# Editing an antibody Fv against the UPF0235 protein GGD90_000738

The target is the bacterial UPF0235 protein GGD90_000738: MAEWLDAVAGGCLLTLHIQPGAKKSEVVGVHGDALKIRLAAPPVDGRANEALIAFLATRLGLPKSALTLKSGQSSRRKRIEVSGAPADAESRLLGG

The starting antibody Fv: VH: QVQLQESGPGLVKPSETLSLTCTVSGGSFSRASLTWIRQPPGKGLEWIGYILRSEYTNYNPSLKSRVTISVDTSKSQFSLKLSSVTAADTAVYYCATYEFRGLSPYSLIVVWGHGTTVTVSS VL: DIQMTQSPSSVSASVGDRVTITCRASQGIYIYLAWYQQKPGKAPKLLIYAASTLQSGVPSRFSGSGSGTDFTLTISSLQPEDFATYYCQQLFKTPYTFGQGTKVEIK

Predicted starting complex, target first:
């Protein structure tokens, strides 16, 4: 599994590097031990965090309620717990 | 053949900090959830929390204000500190590793330590 | 938090009996459920995970079933070494809570 994805009970933990203020939301690629994501959201923590959860939920085919921000509320480095992550979550996030 | 062994003082005075270490042998941490669980005398099991080798922690909300779990990968050890203990913290403390080798619930590998008794008494 | 409720709290049974223990989750946990056996003075031993997958080395008289909120551990023909306390644990959402336990005793 990728360095930015840890399998835990119930799903996985994602380690992310977030760049808000983009024109569209997209996965950029591996950035150290994180997955870099550009977000089409203003650089305001609450709005960026909501946009991130919505983007990931869509890519994973899950409801937003399956995703929980666990750390990095005001940081570019964020950890998100995914409940019920699909077996192909890694490939869905990278480009599938 | 991963093996876990708890160590630390068996007697702790009220209001002090309980401190335990789990030593992992026969393998590496890998990407397991490095877990602490306790069992008061004659009672059930209580999940305390885990740490990942990346130092990400997740704690039981009932204990979160008093718990710190840490990891030292160079020594193959992880530890529990529980502050401000009372008689209610008297228990057998277990370390455990929960490892999923994929996103399938069928990939689970669980290893438990032997348990160490901690008594909180004057 | 997801509460796990086991029933019965204890059962008295004879060697050869079929024993059934239930575990109910306060909300859906899909199949993220484990069963453990614990003997006095010993750490819990994993019997079943993913609700119905038998751990390697565990005798086939143990079986698990269920999904969602209702789960069952069955011992098809109780043996002398099976007198112990049994726990369920949900592994879906932290805190990964245990049931209160079911003690299986000699009748």
């Amino acid at each position: 599994m990728a360095e930015w994805l840890d399998a835990v009970a119930g799903g996985c933990l994602l380690t992310l590097h977030i760049q808000p203020g983009a024109k569209k939301s997209e996965v950029v690629g591996v950035h150290g031990d994180a997955l870099k994501i550009r977000l089409a959201a203003p650089p305001v923590d609450g709005r960026a965090n909501e946009a991130l959860i919505a983007f990931l939920a869509t890519r994973l085919g899950l409801p937003k309620s399956a995703l929980t921000l666990k750390s990095g509320q005001s940081s570019r480095r964020k950890r998100i717990e995914v409940s019920g992550a699909p077996a192909d979550a890694e490939s869905r996030l990278l480009g599938g | 053949q991963v093996q876990l062994q708890e160590s630390g003082p068996g007697l702790v005075k009220p209001s002090e900090t309980l401190s335990l270490t789990c030593t992992v042998s026969g393998g590496s941490f890998s990407r397991a959830s490095l877990t602490w669980i306790r069992q008061p005398p004659g009672k059930g099991l209580e999940w305390i929390g885990y740490i990942l080798r990346s130092e990400y922690t997740n704690y039981n909300p009932s204990l979160k204000s008093r718990v710190t779990i840490s990891v030292d990968t160079s020594k193959s050890q992880f530890s529990l500190k529980l502050s401000s203990v009372t008689a209610a913290d008297t228990a057998v403390y277990y370390c455990a590793t929960y490892e999923f080798r994929g996103l399938s619930p069928y990939s689970l590998i669980v290893v438990w330590g032997h348990g160490t008794t901690v008594t909180v008494s004057s | 938090d997801i509460q796990m409720t086991q029933s019965p709290s204890s059962v008295s049974a004879s060697v050869g009996d079929r024993v059934t223990i239930t575990c109910r989750a306060s909300q859906g946990i899909y199949i993220y459920l484990a069963w453990y056996q614990q003997k006095p003075g010993k750490a819990p031993k994993l019997l079943i995970y993913a609700a119905s997958t038998l751990q390697s080395g565990v005798p086939s008289r143990f079986s698990g079933s269920g999904s969602g909120t209702d789960f069952t551990l069955t011992i098809s023909s109780l043996q002398p070494e099976d007198f112990a306390t049994y726990y369920c644990q949900q592994l879906f959402k932290t805190p990964y809570t245990f049931g209160q336990g079911t003690k299986v005793e000699i009748k």

Numbering is sequential along each chain, and antibody residues are marked VH or VL.

The site centers on target residues Leu5 to Gly10, a strand running into a loop, with Leu13, Lys70, Arg79, Glu81 and Ser83 on neighboring strands. At the start, VH Arg31 forms a salt bridge with target Asp6, VH Tyr56 lies against target Leu13, Lys70 and Arg79, and CDR-H3 and CDR-L3 meet around target Ala9.

All structures and effects described here come from a structure prediction model, and binding has not been measured.

## VH serine 33 to isoleucine and VL threonine 94 to serine

Together, these edits leave the predicted stability of the complex about unchanged. In CDR-H1, VH Ile33 rests against target Val8, which serine only grazes. In CDR-L3, VL Ser94 gains a hydrogen bond to target Glu81. Contacts with target Ala2 and Ala89 disappear elsewhere, perhaps offsetting these gains. Neither edit is kept.

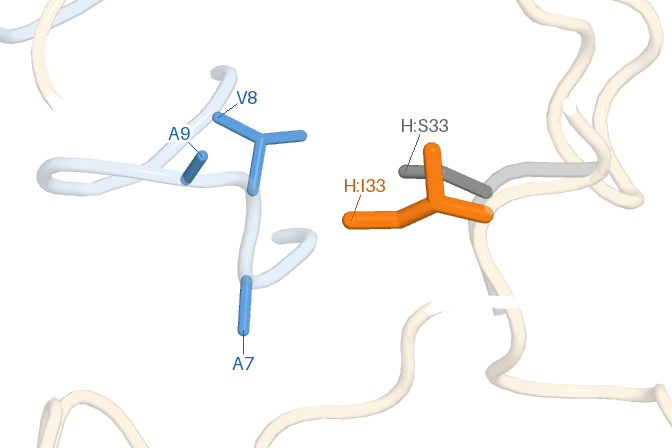
VH serine 33 to isoleucine beside target Ala7, Val8 and Ala9, with the old side chain gray, the new one orange and target residues blue. Here and below, any dashes link polar atoms that lie close in one sampled model; a bond that most other predictions lack is treated as absent in the text.

## VH leucine 52 to isoleucine

This edit is predicted to destabilize the complex and is dropped. Both isomers sit against target Asp6 from CDR-H2, and the neighboring VH Arg53 even gains a salt bridge to that aspartate. The contacts do not explain the setback.

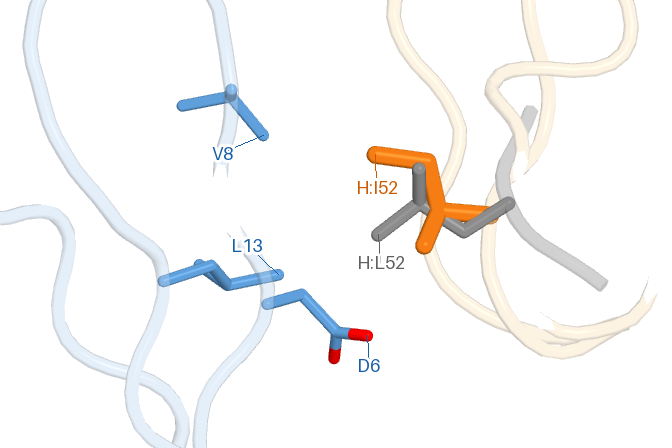
VH leucine 52 to isoleucine, with target Asp6, Val8 and Leu13.

## VH asparagine 58 to aspartate and VH valine 110 to alanine

The pair is predicted to stabilize the complex, making this the best design so far. In CDR-H2, VH Asn58 hardly reaches target Lys70, whereas the negatively charged aspartate forms a salt bridge with it, despite the like charge of target Glu81 nearby. VL Thr94 also gains a hydrogen bond to that lysine. VH position 110, in CDR-H3, has no consistent target contact before or after. The salt bridge is a plausible cause, but this design cannot separate the edits.

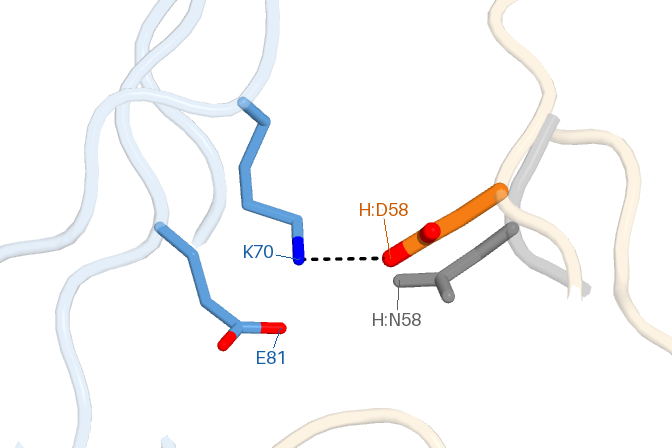
VH asparagine 58 to aspartate, with target Lys70 and Glu81.

## VH tyrosine 56 to glycine and VL threonine 94 to serine

These edits are predicted to destabilize the complex greatly, and both are discarded. VH Tyr56 in CDR-H2 covers target Leu13 and the long side chains of target Lys70 and Arg79, while glycine retains only a glancing contact with the arginine. VL Ser94 preserves threonine's hydrogen bonds to target Lys70 and Glu81, so the missing ring is the likelier cause, although it is not tested alone.

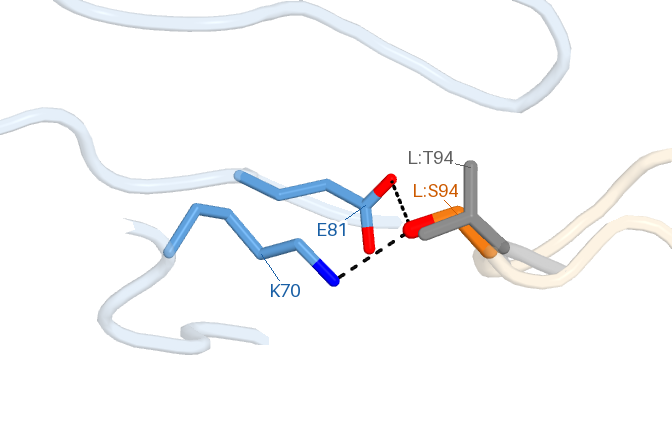
VL threonine 94 to serine, with target Lys70 and Glu81.

## VL phenylalanine 92 to proline

Proline here is predicted to destabilize the complex sharply, so phenylalanine stays. Its ring, in CDR-L3, lies against target Ser83, whereas the proline design offers a backbone hydrogen bond to that serine instead. The bond apparently cannot replace the packing, and proline may also constrain the loop unfavorably.

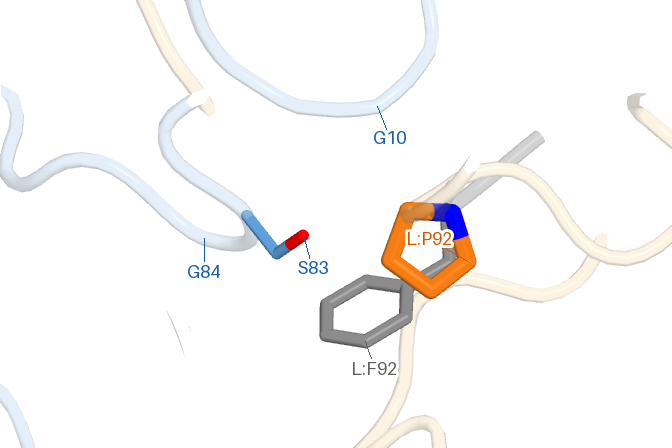
VL phenylalanine 92 to proline, near target Gly10, Ser83 and Gly84.

## VH serine 33 to threonine

This edit is predicted to stabilize the complex and joins the best design so far. VH Ser33 has no lasting target contact, but threonine adds a methyl group and meets the hydrophobic target Val8. Isoleucine also reaches that valine without a net gain, though in a different background and with a second edit. Threonine's smaller size or retained hydroxyl may suit the spot better.

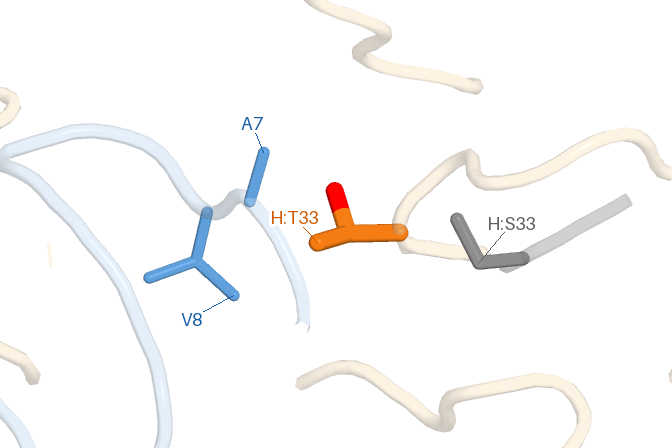
VH serine 33 to threonine, beside target Ala7 and Val8.

## VH phenylalanine 29 to methionine

Predicted stability is essentially the same with methionine, and the edit is not carried forward. Neither side chain at this CDR-H1 position makes a sustained contact with the target, so the interface probably has little to gain or lose.

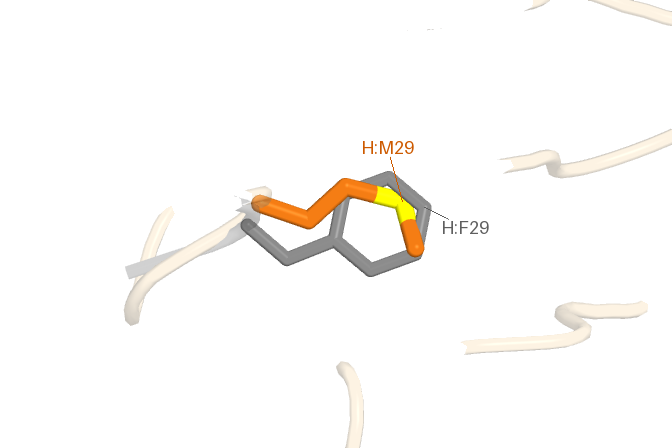
VH phenylalanine 29 to methionine, with no target residue close enough to draw.

## VH aspartate 58 to asparagine

Restoring asparagine is predicted to destabilize the complex, so aspartate remains. The neutral amide hydrogen-bonds to target Glu81 but gives up the salt bridge to target Lys70. Because VH Ala110 stays in place, this reversal isolates the aspartate's contribution. Engaging the lysine appears to be worth more than relieving repulsion from the glutamate.

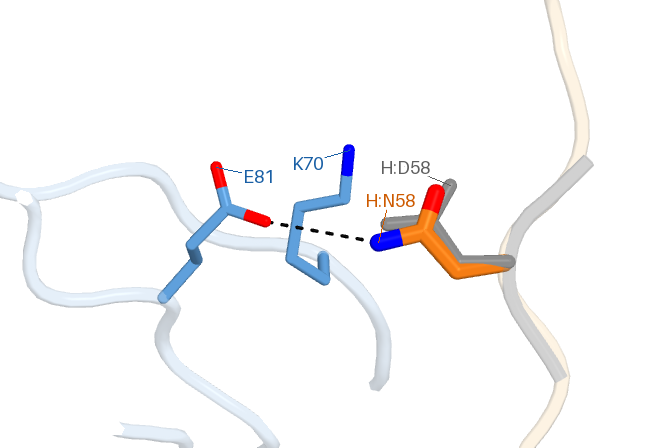
VH aspartate 58 to asparagine, with target Lys70 and Glu81.

## VL phenylalanine 92 to arginine

Arginine is predicted to destabilize the complex and is rejected. It still leans on target Ser83, but the backbone hydrogen bond that VL Phe92 now makes to that serine is gone. So are the backbone bond from VL Thr94 to target Glu81 and the contact of VH Leu103 with target Cys12. A flexible, charged chain may seat CDR-L3 less well than a flat ring.

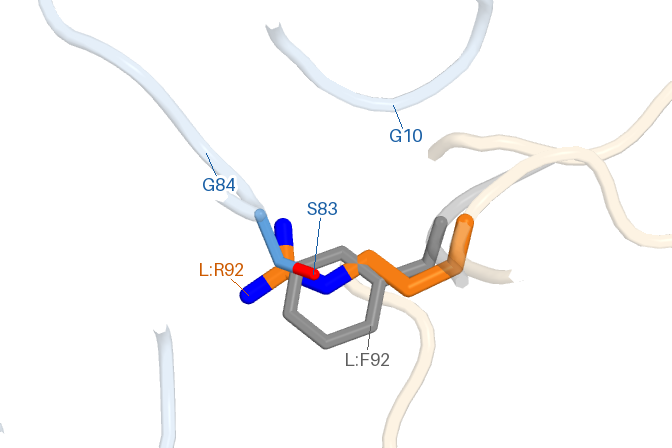
VL phenylalanine 92 to arginine, near target Gly10, Ser83 and Gly84.

## VH glycine 102 to tyrosine and VL tyrosine 96 to tryptophan

This combination is predicted to destabilize the complex and is set aside. In CDR-H3, VH Tyr102 only skims target Met1 and Ala7, as glycine does. In CDR-L3, VL Trp96 still covers target Ala9 but lacks the hydroxyl that bonds to its backbone. VL Leu91 also loses its packing on that alanine, though contacts form elsewhere with target Ala7 and Gly10. Extra bulk at either position could be responsible.

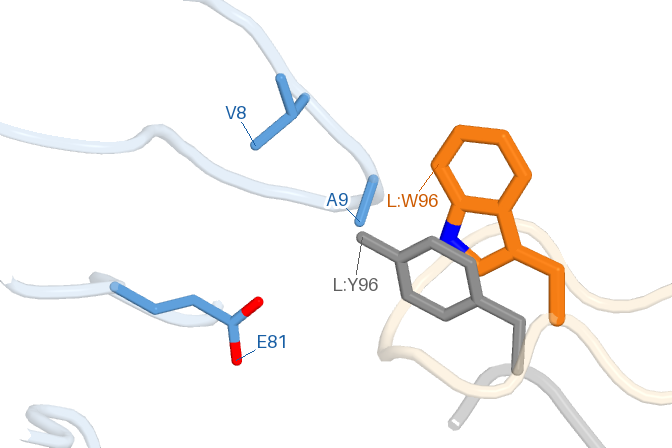
VL tyrosine 96 to tryptophan, with target Val8, Ala9 and Glu81.

## VL lysine 93 to leucine

The edit is predicted to destabilize the complex, and lysine is retained. VL Lys93 in CDR-L3 only brushes target Ser65, Thr68, Glu81 and Ser83, and leucine brushes just the last two. However, the flanking VL Phe92 and Thr94 lose their backbone hydrogen bonds to target Ser83 and Glu81, respectively. A residue with little direct contact may thus matter by positioning its neighbors.

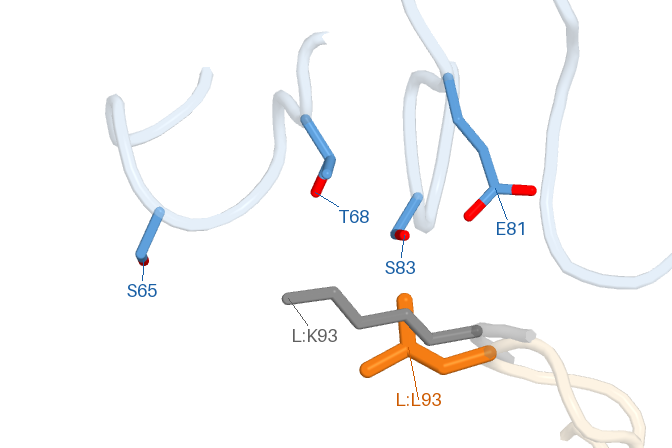
VL lysine 93 to leucine, with target Ser65, Thr68, Glu81 and Ser83.

## VL leucine 91 to phenylalanine

Phenylalanine at this CDR-L3 position is predicted to destabilize the complex and is not adopted. Both residues press against target Ala9 and make a main-chain hydrogen bond with target Gly10. The unchanged contacts offer no explanation, though the larger ring may fit less comfortably.

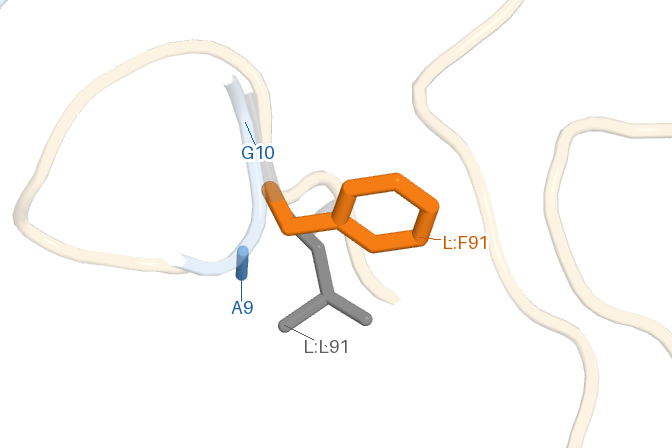
VL leucine 91 to phenylalanine, beside target Ala9 and Gly10.

## VH phenylalanine 100 to valine

Valine is predicted to stabilize the complex and becomes part of the best design so far. VH Phe100 in CDR-H3 lies against target Val8 and Ala9, whereas valine makes only light contact with target Ala7, Val8 and Ala9. Contacts alone do not account for the gain. One possibility is that a smaller, beta-branched residue lets the surrounding loops settle more easily against the target.

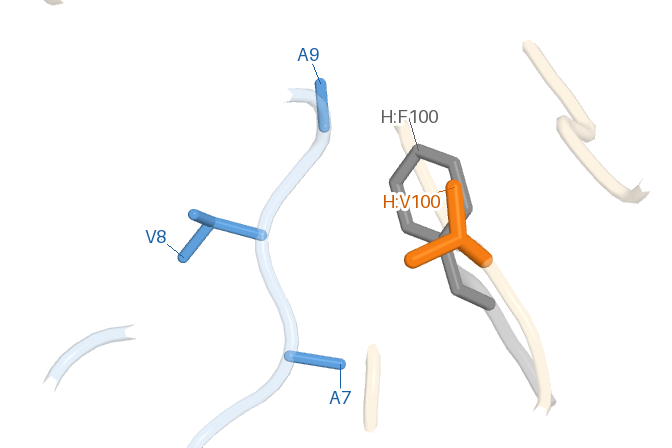
VH phenylalanine 100 to valine, with target Ala7, Val8 and Ala9.

## VL phenylalanine 92 to glutamine and VL tyrosine 96 to leucine

A large destabilization is predicted for this pair, which is discarded. VL Gln92 trades phenylalanine's contacts with target Ser83 for a main-chain hydrogen bond with target Gly10, while VL Leu96 still meets target Ala9. The antibody shifts on the target: VH Arg31 gains hydrogen bonds near the target's N-terminus, but VH Thr33 leaves target Val8, and VH Leu103 leaves target Leu5 and Ala7. Either lost ring, or both, may help hold the original orientation.

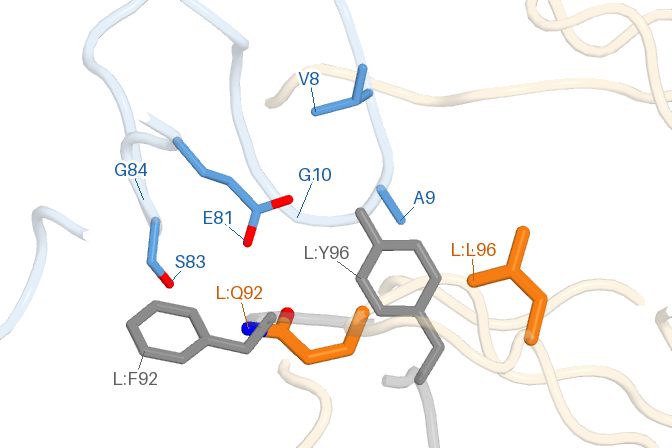
VL phenylalanine 92 to glutamine and VL tyrosine 96 to leucine, with target Val8 to Gly10, Glu81, Ser83 and Gly84.

## VH valine 100 to isoleucine

Isoleucine is predicted neither to stabilize nor to destabilize the complex appreciably, so valine stays. The extra carbon turns light contact into packing against target Ala7 and Val8, with no evident benefit. This fits the idea that a compact, branched shape matters more here than added contact.

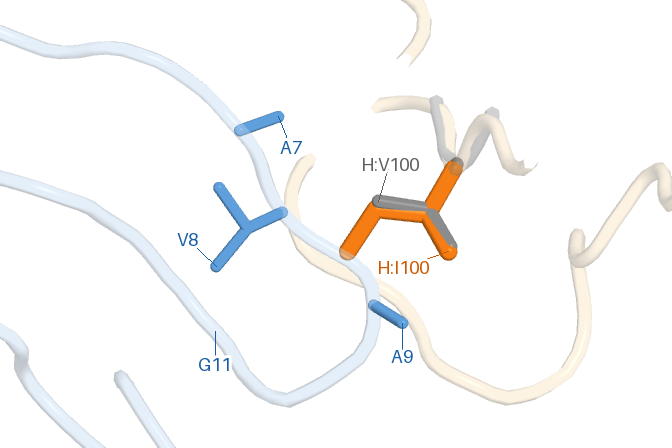
VH valine 100 to isoleucine, with target Ala7, Val8, Ala9 and Gly11.

## VL threonine 94 to asparagine and VL tyrosine 96 to serine

The two edits are predicted to destabilize the complex severely, and neither is kept. VL Thr94 bonds to target Lys70 and, through its backbone, to target Glu81, while asparagine bonds only to the glutamate. VL Ser96 is too short to take tyrosine's place against target Ala9, and the antibody changes position. Both losses could contribute.

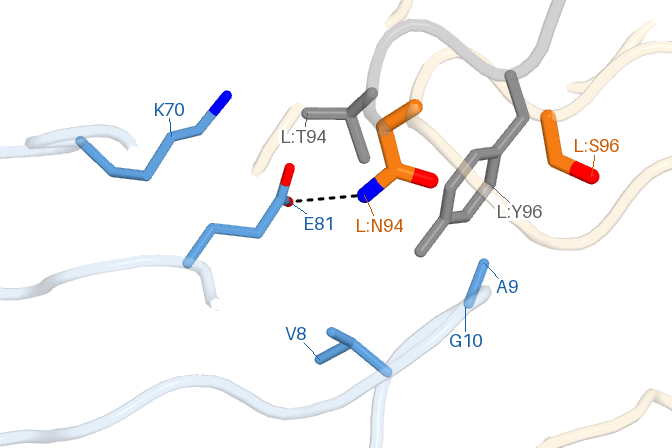
VL threonine 94 to asparagine and VL tyrosine 96 to serine, with target Val8 to Gly10, Lys70 and Glu81.

## VH arginine 31 to leucine

This edit makes little difference to predicted stability and is not taken up. Although VH Arg31 in CDR-H1 starts out paired with target Asp6, in the best design so far it merely grazes target Ala7, as does leucine. A residue's role can fade as a design changes, so judge each edit against the current interface.

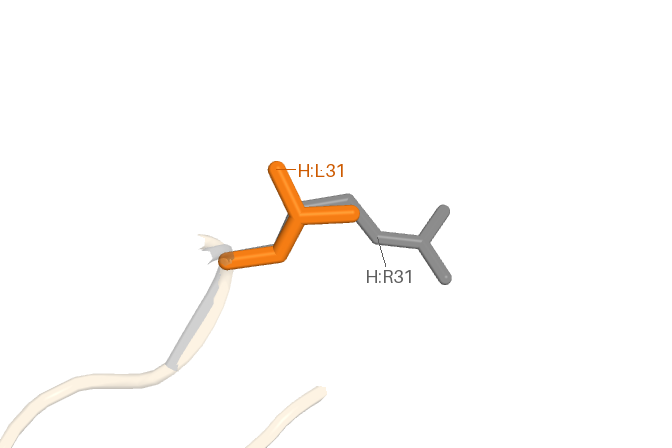
VH arginine 31 to leucine, with no target residue near enough to show.

## VH aspartate 58 to tryptophan

With tryptophan, the complex is predicted to be about as stable as before, and aspartate is kept. The indole replaces the salt bridge by lying against target Lys70 and removes the like charge beside target Glu81, with which VL Thr94 gains a hydrogen bond and packing. The lysine can apparently be engaged through either its charge or its long hydrocarbon stem.

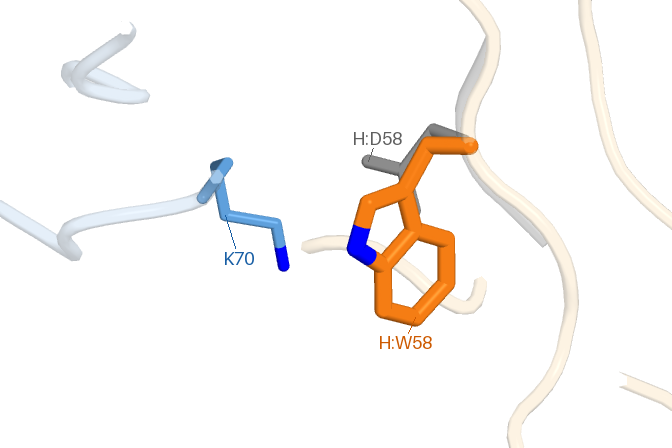
VH aspartate 58 to tryptophan, beside target Lys70.

## The final design

The best design overall is: VH: QVQLQESGPGLVKPSETLSLTCTVSGGSFSRATLTWIRQPPGKGLEWIGYILRSEYTDYNPSLKSRVTISVDTSKSQFSLKLSSVTAADTAVYYCATYEVRGLSPYSLIAVWGHGTTVTVSS VL: DIQMTQSPSSVSASVGDRVTITCRASQGIYIYLAWYQQKPGKAPKLLIYAASTLQSGVPSRFSGSGSGTDFTLTISSLQPEDFATYYCQQLFKTPYTFGQGTKVEIK

It carries four VH edits: serine 33 to threonine, asparagine 58 to aspartate, phenylalanine 100 to valine and valine 110 to alanine. Together they are predicted to stabilize the complex greatly relative to the start, and the interface is modelled with confidence. The first three are each supported by a single-edit comparison, while the contribution of VH Ala110 is unknown.

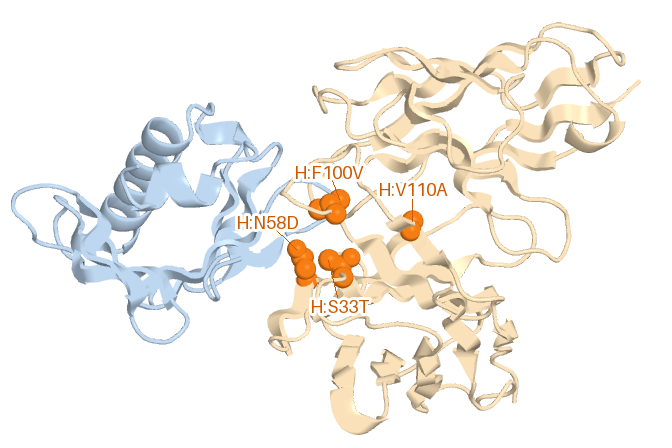
The whole final complex, with the target pale blue, the antibody pale orange and side chains that differ from the start as orange spheres.

## What this target wants from a binder

Along target Leu5 to Val8, the predictions favor modestly sized side chains: threonine at VH 33, leucine over isoleucine at VH 52, and valine or isoleucine over phenylalanine at VH 100. VH Leu103, which is never edited, covers target Leu5 and Ala7.

At target Lys70, they favor a direct partner at VH 58, either aspartate for its charge or tryptophan for its surface. VL Thr94 adds hydrogen bonds to target Lys70 and Glu81, and the ring of VH Tyr56 covers target Leu13 and Arg79.

Around target Ala9, Gly10 and Ser83, they favor the starting CDR-L3, with VL Leu91, Phe92, Lys93 and Tyr96. Every design that replaces one of these, or VH Tyr56, is predicted to be less stable, although the tyrosines are changed only alongside other edits. Above all, the predictions argue against stripping the aromatic rings from VH 56, VL 92 and VL 96, even when new hydrogen bonds appear in exchange.